# Side-chain variants of a minibinder against an actinomycete polyketide cyclase

The binder covered a largely helical patch on a polyketide cyclase from Actinomycetes, along with the strand and loop residues beside it. The surface mixed methionine, leucine and proline with several lysines and an arginine. All structures and binding outcomes described here came from computation, and none was measured.

Target sequence: MLSAERTVTINRPLHEVFAFVADKENDPRWRPGVAEIERVSGEGAGAKYRQVMKGPGGRPIPADFEITNYDPGKRLAFRATAGPVRPEGGFDFVEEGGATRVTFKLDAELKGMKKLMAPMVGKSMRNEVESLDRLKQILETG

Starting sequence of the 76-residue binder: MKYLGLDLDSEIFEVINYDEEEKKELPKVELTKEHAKELLEALIKNKGKFIMESELGYKLLVEIKDGKLYIEILPQ

Here is the predicted structure of the unmutated complex.
């Protein structure tokens, strides 16, 4: 089991932070690894997204996902439904005196020969959760 | 049985990952004999060294060196 986690405090009201993050088509603005993203169906829990991530040399990597938990002001969760690696993850939101504490966590299990990729997948997952720093920057300056 | 110093009869194969861009070893990976089978067959066929591409698009140099199994991530 691979996992990565990061927590930041964003100096914006929780409802603004949640609304921005829950609108997953914003993701290219703060997740540099996203090449394309589009909501295909649904709203809230059960919403499905087509996503393409940037691989080595700009290689497109399919990474479609589904929203598995949609709890405004508390939690947004998802699981991958396409791609060579199928992580699960989510965001937890806690109000802190007018600011928002956001925790982004990812988990993935690799089986068989895919275990050879564990260091690369782990690094990618750490880079993903570290994108919260860019989210903080964007929301606090915009 | 040994091949280039590597014990092919081992139940667990430790793979040393090296990141050429960062010039450092990455955390080791363990494969069971069953999962390593195709990798070992390719090493024997290719005299201890070959290049493969992962599903994530990384090119990997796989080789036996000093009786140990190495994987090196090649630059794109």
């Amino acid at each position: 089991m691979l996992s990565a986690e990061r927590t930041v405090t964003i100096n914006r009201p929780l409802h603004e932070v949640f609304a921005f993050v829950a609108d997953k088509e914003n993701d290219p603005r703060w997740r540099p690894g996203v090449a394309e993203i589009e909501r295909v169906s649904g709203e809230g829990a059960g919403a499905k997204y087509r996503q393409v991530m940037k691989g080595p040399g700009g290689r497109p990597i399919p990474a479609d996902f589904e929203i598995t938990n949609y709890d405004p002001g508390k939690r947004l969760a998802f699981r991958a439904t396409a791609g060579p690696v199928r992580p699960e993850g989510g965001f937890d939101f806690v109000e802190e005196g007018g600011a928002t504490r956001v925790t982004f966590k990812l988990d993935a299990e690799l089986k068989g020969m895919k275990k050879l990729m564990a260091p690369m997948v782990g690094k990618s997952m750490r880079n993903e959760v570290e994108s919260l720093d860019r989210l903080k920057q964007i929301l606090e300056t915009g | 049985m040994k091949y280039l110093g590597l014990d092919l009869d081992s139940e667990i194969f430790e793979v040393i990952n090296y990141d050429e861009e960062e010039k450092k070893e990455l955390p080791k990976v363990e494969l069971t004999k069953e999962h390593a089978k195709e990798l070992l067959e390719a090493l024997i066929k290719n005299k201890g060294k070959f290049i493969m591409e992962s599903e994530l698009g990384y090119k990997l140099l796989v080789e036996i060196k000093d009786g140990k199994l190495y994987i090196e991530i090649l630059p794109q």

Each design was made from, and compared with, the template, meaning the best design up to that point. Residues belong to the binder unless identified as the target's.

## L56Y

L56Y was predicted to weaken binding. In the starting design, L56 sat in the loop between strands 4 and 5, against target P84, V85 and M117. The variant could not be placed reliably on the target, so a poor fit of the larger, more polar ring was only an inference.

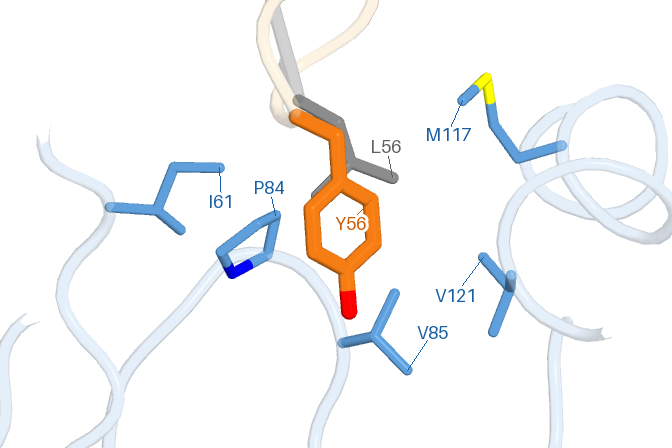
L56Y beside target I61, P84, V85, M117 and V121, with the old side chain gray, the new one orange and target residues blue. Each close-up shows one of several predicted models, with close polar atoms joined by dashes; the text follows the consensus of the predictions, so the two can differ.

## S54M and L56R

S54M with L56R was computed to be unfavorable. S54, on strand 4, had shared target M117 with L56. Both replacements were longer, and arginine brought charge to a nonpolar contact, but without a dependable model of the complex neither could be singled out.

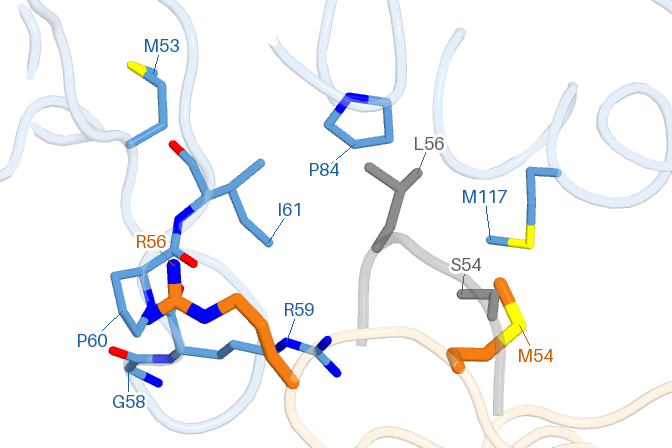
L56R and S54M, with the variant laid onto the earlier design's pose, near target R59, I61, P84 and M117.

## N17F

Predicted binding was stronger with N17F. On strand 1, asparagine had lain against target P119, whereas phenylalanine reached target L116 as well. A flat, nonpolar ring probably suited these leucine and proline surfaces better than an amide, which is costly to strip of water. This design became the template.

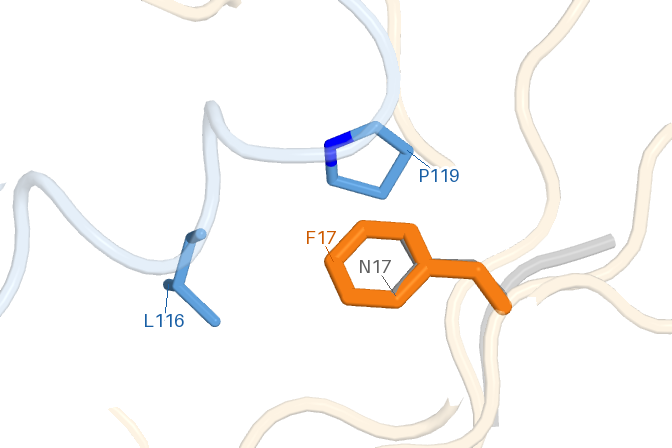
N17F beside target L116 and P119.

## F17W

The F17W design was predicted to bind more weakly. Tryptophan kept the contacts with target L116 and P119, extended to target M117 and M120, and formed a hydrogen bond to the target's L116 backbone. Elsewhere, S54 gained target M117, but V29 lost target K115 and L56 lost target V85. The larger ring may have made room for itself at the expense of the overall fit.

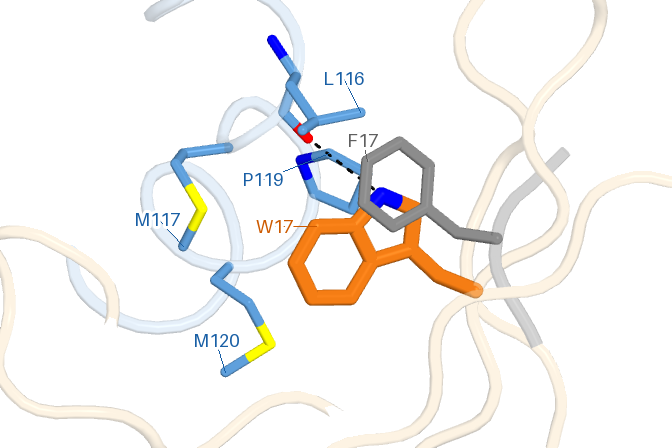
F17W with target L116, M117, P119 and M120.

## L56A

The calculation disfavored L56A. Where leucine had nestled against target P84, V85 and M117, alanine only grazed target P56, R59 and I61. A methyl group was probably too short to fill the space, and renewed contact between S54 and target M117 did not compensate.

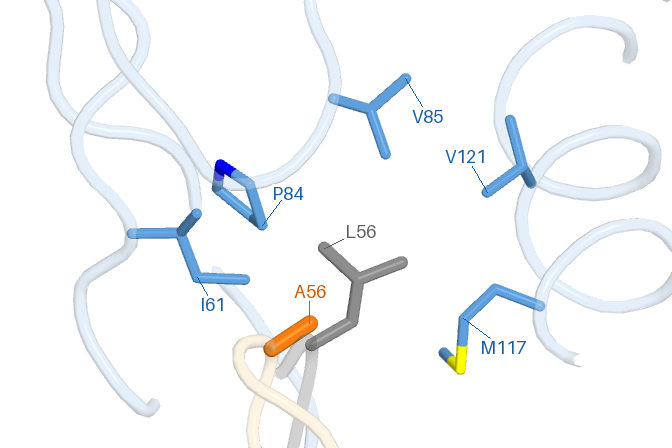
L56A near target I61, P84, V85, M117 and V121.

## L56Y in the presence of F17

On the template carrying F17, L56Y was predicted to be damaging. This time there was a complex to inspect: tyrosine retained target P84, V85 and M117, added target I61, and hydrogen-bonded to the target's V85 backbone. Those contacts did not explain the decline, although accommodating the ring or burying its hydroxyl may have carried a cost.

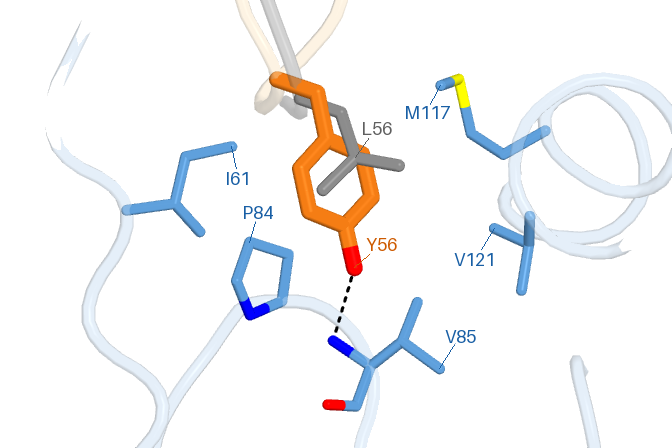
L56Y among target I61, P84, V85, M117 and V121.

## F17S and L60F

Together, F17S and L60F gave weaker predicted binding. Serine gave up target L116 and scarcely reached target P119, and I71 also lost its contact with target L116. On strand 5, F60 added target M117 to the contact that leucine had made with target M120. Loss of the F17 ring was a plausible cause, given the N17F result, but neither mutation was tested alone.

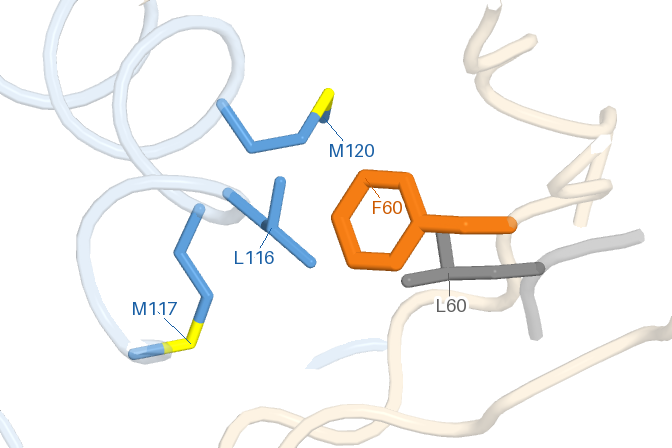
L60F beside target L116, M117 and M120.

## E38I and Y58L

The pairing of E38I and Y58L was disfavored by the calculation. Position 38, in helix 1, made no persistent target contact as either residue. On strand 5, L58 met target P56 and M120 as tyrosine had, while L56 lost target V85. Leucine may have covered the proline and methionine less well than a ring, though an effect of E38I on the binder's helix could not be excluded.

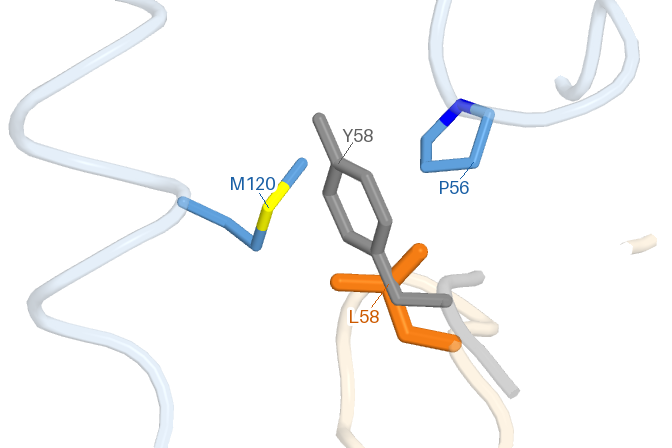
Y58L with target P56 and M120.

## Y58W

Y58W was computed to be unfavorable. Tryptophan preserved the contacts with target P56 and M120 and spread onto target M117 and V121, while the nearby L56 exchanged target V85 for target I61. The indole may have crowded its neighbor. As at position 17, a wider reach did not yield a better prediction.

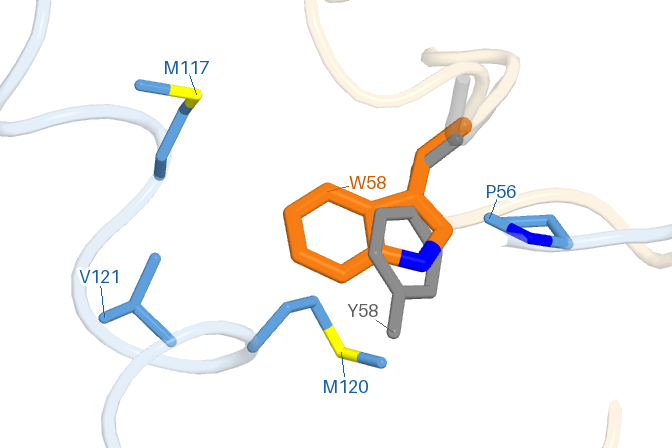
Y58W beside target P56, M117, M120 and V121.

## L31P

Predicted binding was far weaker with L31P. L31, on strand 3, had rested against target K115 and L116, and the variant gave no trustworthy bound arrangement. Proline lacks a backbone amide hydrogen and restricts the chain's geometry, so it may have distorted the strand as well as removing the leucine's packing.

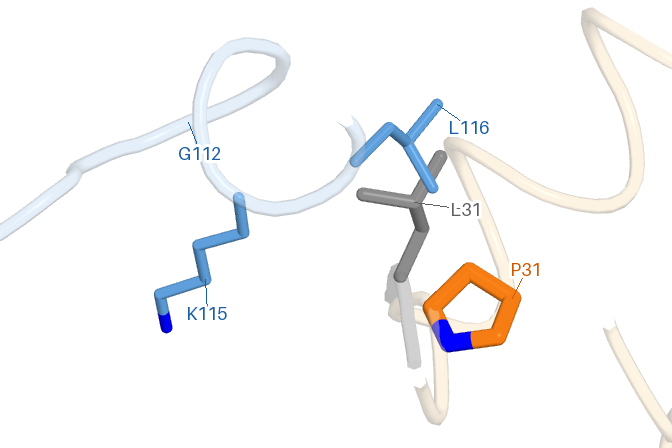
L31P near target G112, K115 and L116.

## V15M and L56V

The design carrying V15M and L56V was predicted to bind more weakly. On strand 1, M15 kept valine's contact with target L116 and added target K115, while V56 held target P84 and M117 but not V85. The surroundings shifted too: the E30 backbone hydrogen-bonded to target K115, S54 met target M117, and target L116 gained M52 but lost L31. Either the shorter residue at 56 or this repacking could have been responsible.

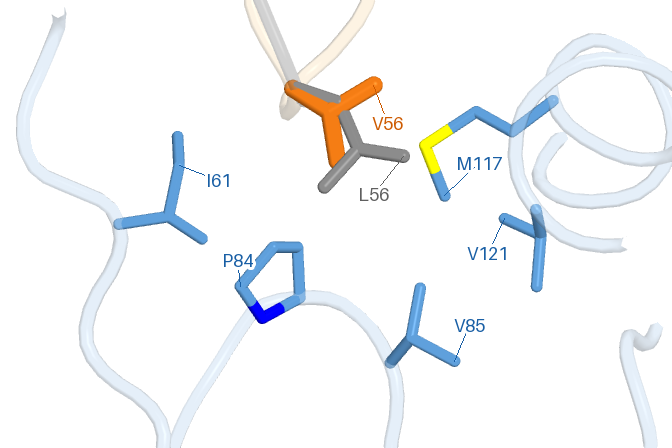
L56V with target I61, P84, V85, M117 and V121.

## S54N

S54N was predicted to be highly advantageous. Serine had only brushed target M117 in the template, and asparagine made similarly faint contact with target R59, M117 and M120. These contacts did not account for so large a gain; one possibility was that asparagine favored a useful shape in the adjoining loop. L56 also lost target V85, which suggested that this contact was dispensable. The design, carrying F17 and N54, became the template.

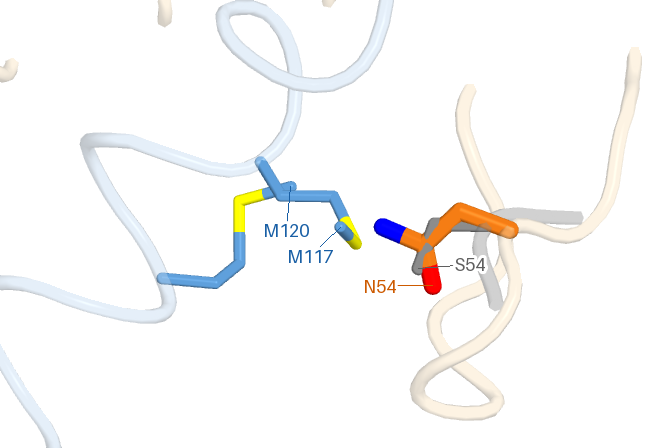
S54N beside target M117 and M120.

## L31I and I73L

With L31I and I73L, the binder was predicted to bind more tightly. Position 31 still lay against target L116, and position 73, on strand 6, against target M120. Both mutations moved a branch point without changing size or polarity, so a closer fit to the same partners was a reasonable inference. Their contributions were not separated, and both passed into the new template.

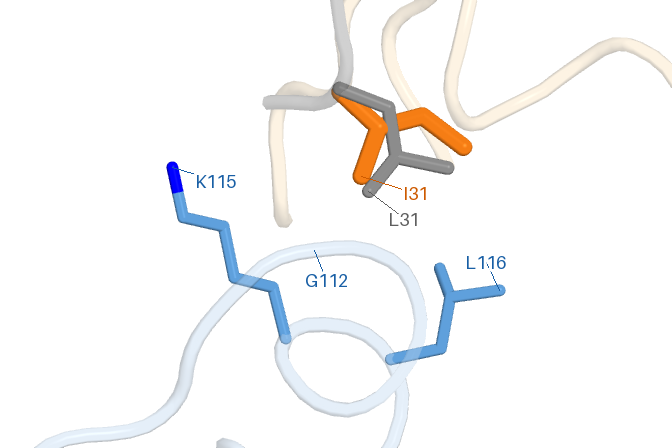
L31I near target G112, K115 and L116.

## L56Y in the presence of F17, I31, N54 and L73

On this template, L56Y was strongly disfavored by the calculation. Leucine had been in contact with target P84 and M117, whereas the tyrosine variant had no well-defined position on the target. Tyrosine had thus fared poorly in three backgrounds, pointing to a preference of the site itself for leucine.

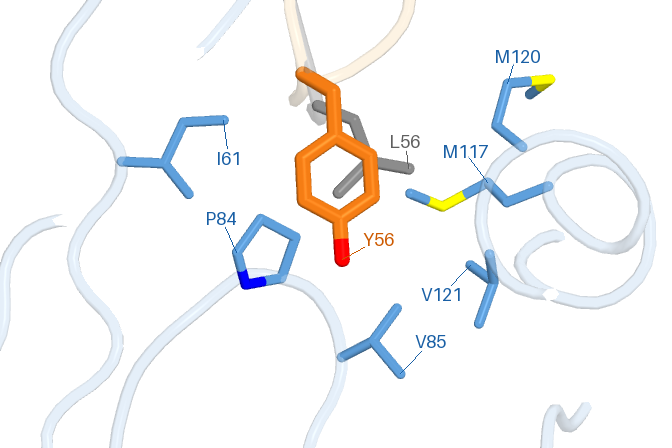
L56Y among target I61, P84, V85, M117, M120 and V121.

## V29W

V29W was predicted to be very damaging. Valine, on strand 3, had touched target K115 and P119; tryptophan kept the lysine but left the proline for target L2 and A118. L39, N54 and L56 gained contacts with target L116, M117 and I61, respectively. However, E22 lost its salt bridge to target K123, I31 lost target L116, and Q76 lost target G57. Changes this widespread suggested that the bulky ring had shifted the binder's seating.

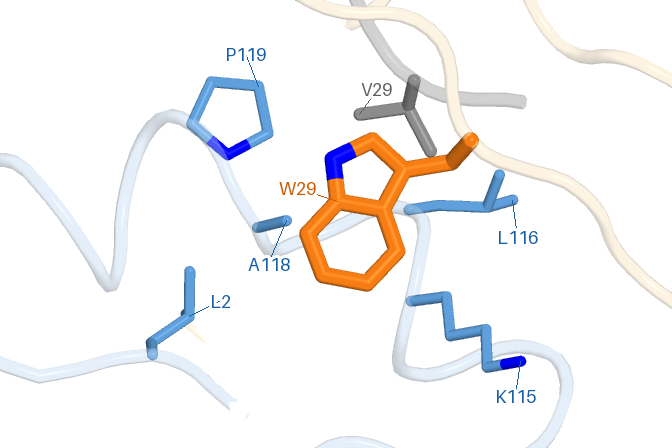
V29W with target L2, K115, L116, A118 and P119.

## D19L and L56W

Combining D19L with L56W made predicted binding much weaker. D19, on strand 1, had formed a salt bridge with target K123, and L56 had leaned on target P84 and M117. No reliable complex emerged for the variant. Removing the charge and enlarging the loop residue were both plausible liabilities, and this design could not distinguish them.

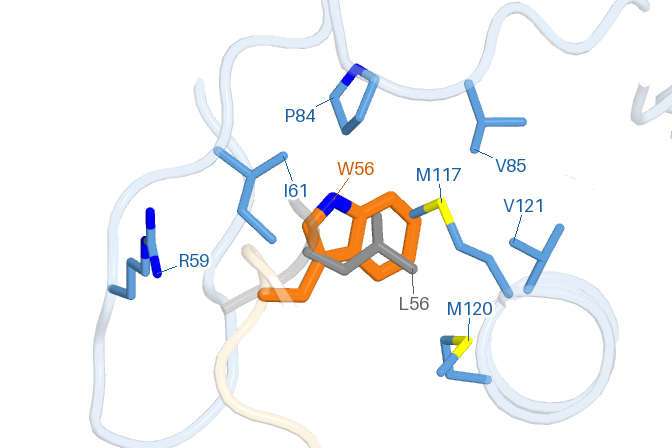
L56W near target R59, I61, P84, V85, M117, M120 and V121.

## L4K

L4K was predicted to be tolerated, with essentially no change in binding. This loop position made no lasting contact with the target as either leucine or lysine, which probably explained its indifference to charge. The mutation was not carried forward.

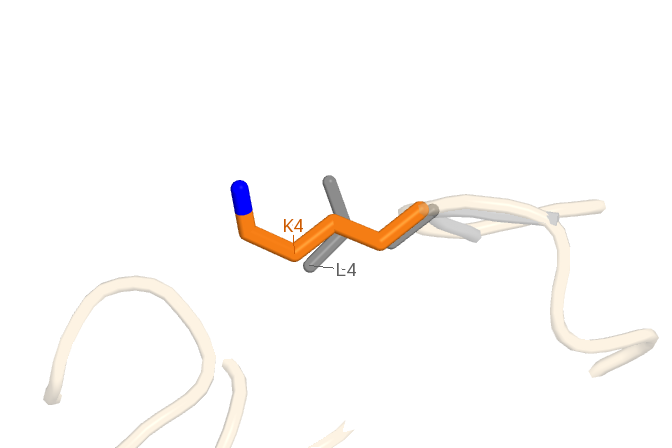
L4K, with no target residue close enough to be drawn.

## The best design and what the target favored

The best design carried N17F, L31I, S54N and I73L, and was predicted to bind far more tightly than the start, with a confidently modelled interface.

Final sequence: MKYLGLDLDSEIFEVIFYDEEEKKELPKVEITKEHAKELLEALIKNKGKFIMENELGYKLLVEIKDGKLYIELLPQ

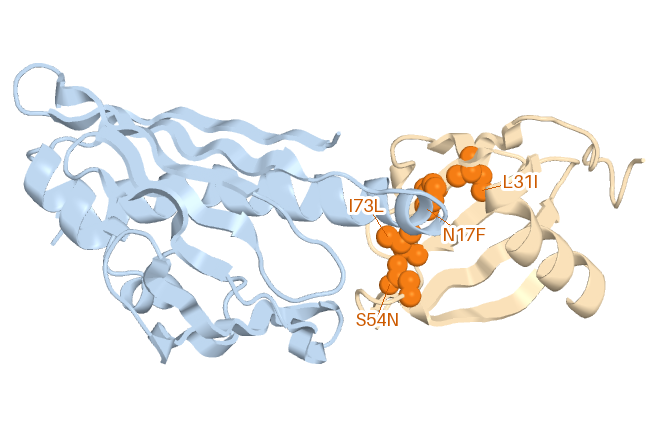
The whole final complex, with the target pale blue, the binder pale orange and side chains that differ from the start as orange spheres.

The predictions favored a closely fitted nonpolar face over target L116, M117, P119 and M120. In the best design, V15, I31 and I71 covered target L116, L26 and V29 met target P119, and L73 met target M120, with F17 spanning these target residues. Alongside, L56 lay on target P84 and M117, and Y58 on target P56 and M120. Acidic residues answered the surrounding positive charges: D19 and E22 paired with target K123, E53 with target R59, and E55 with target K114, although none of these salt bridges was tested in isolation.

The clearest computed preferences were for phenylalanine at 17, asparagine at 54 and leucine at 56, where every design with a smaller, larger or charged replacement fared worse. Valine at 29, tyrosine at 58 and the pair I31 and L73 were also preferred over the alternatives tried. The predictions argued against proline in the strand at 31 and against tryptophan at 17, 29 or 58, even where it reached more of the target. On this surface, they favored side chains of fitting size and shape over added bulk.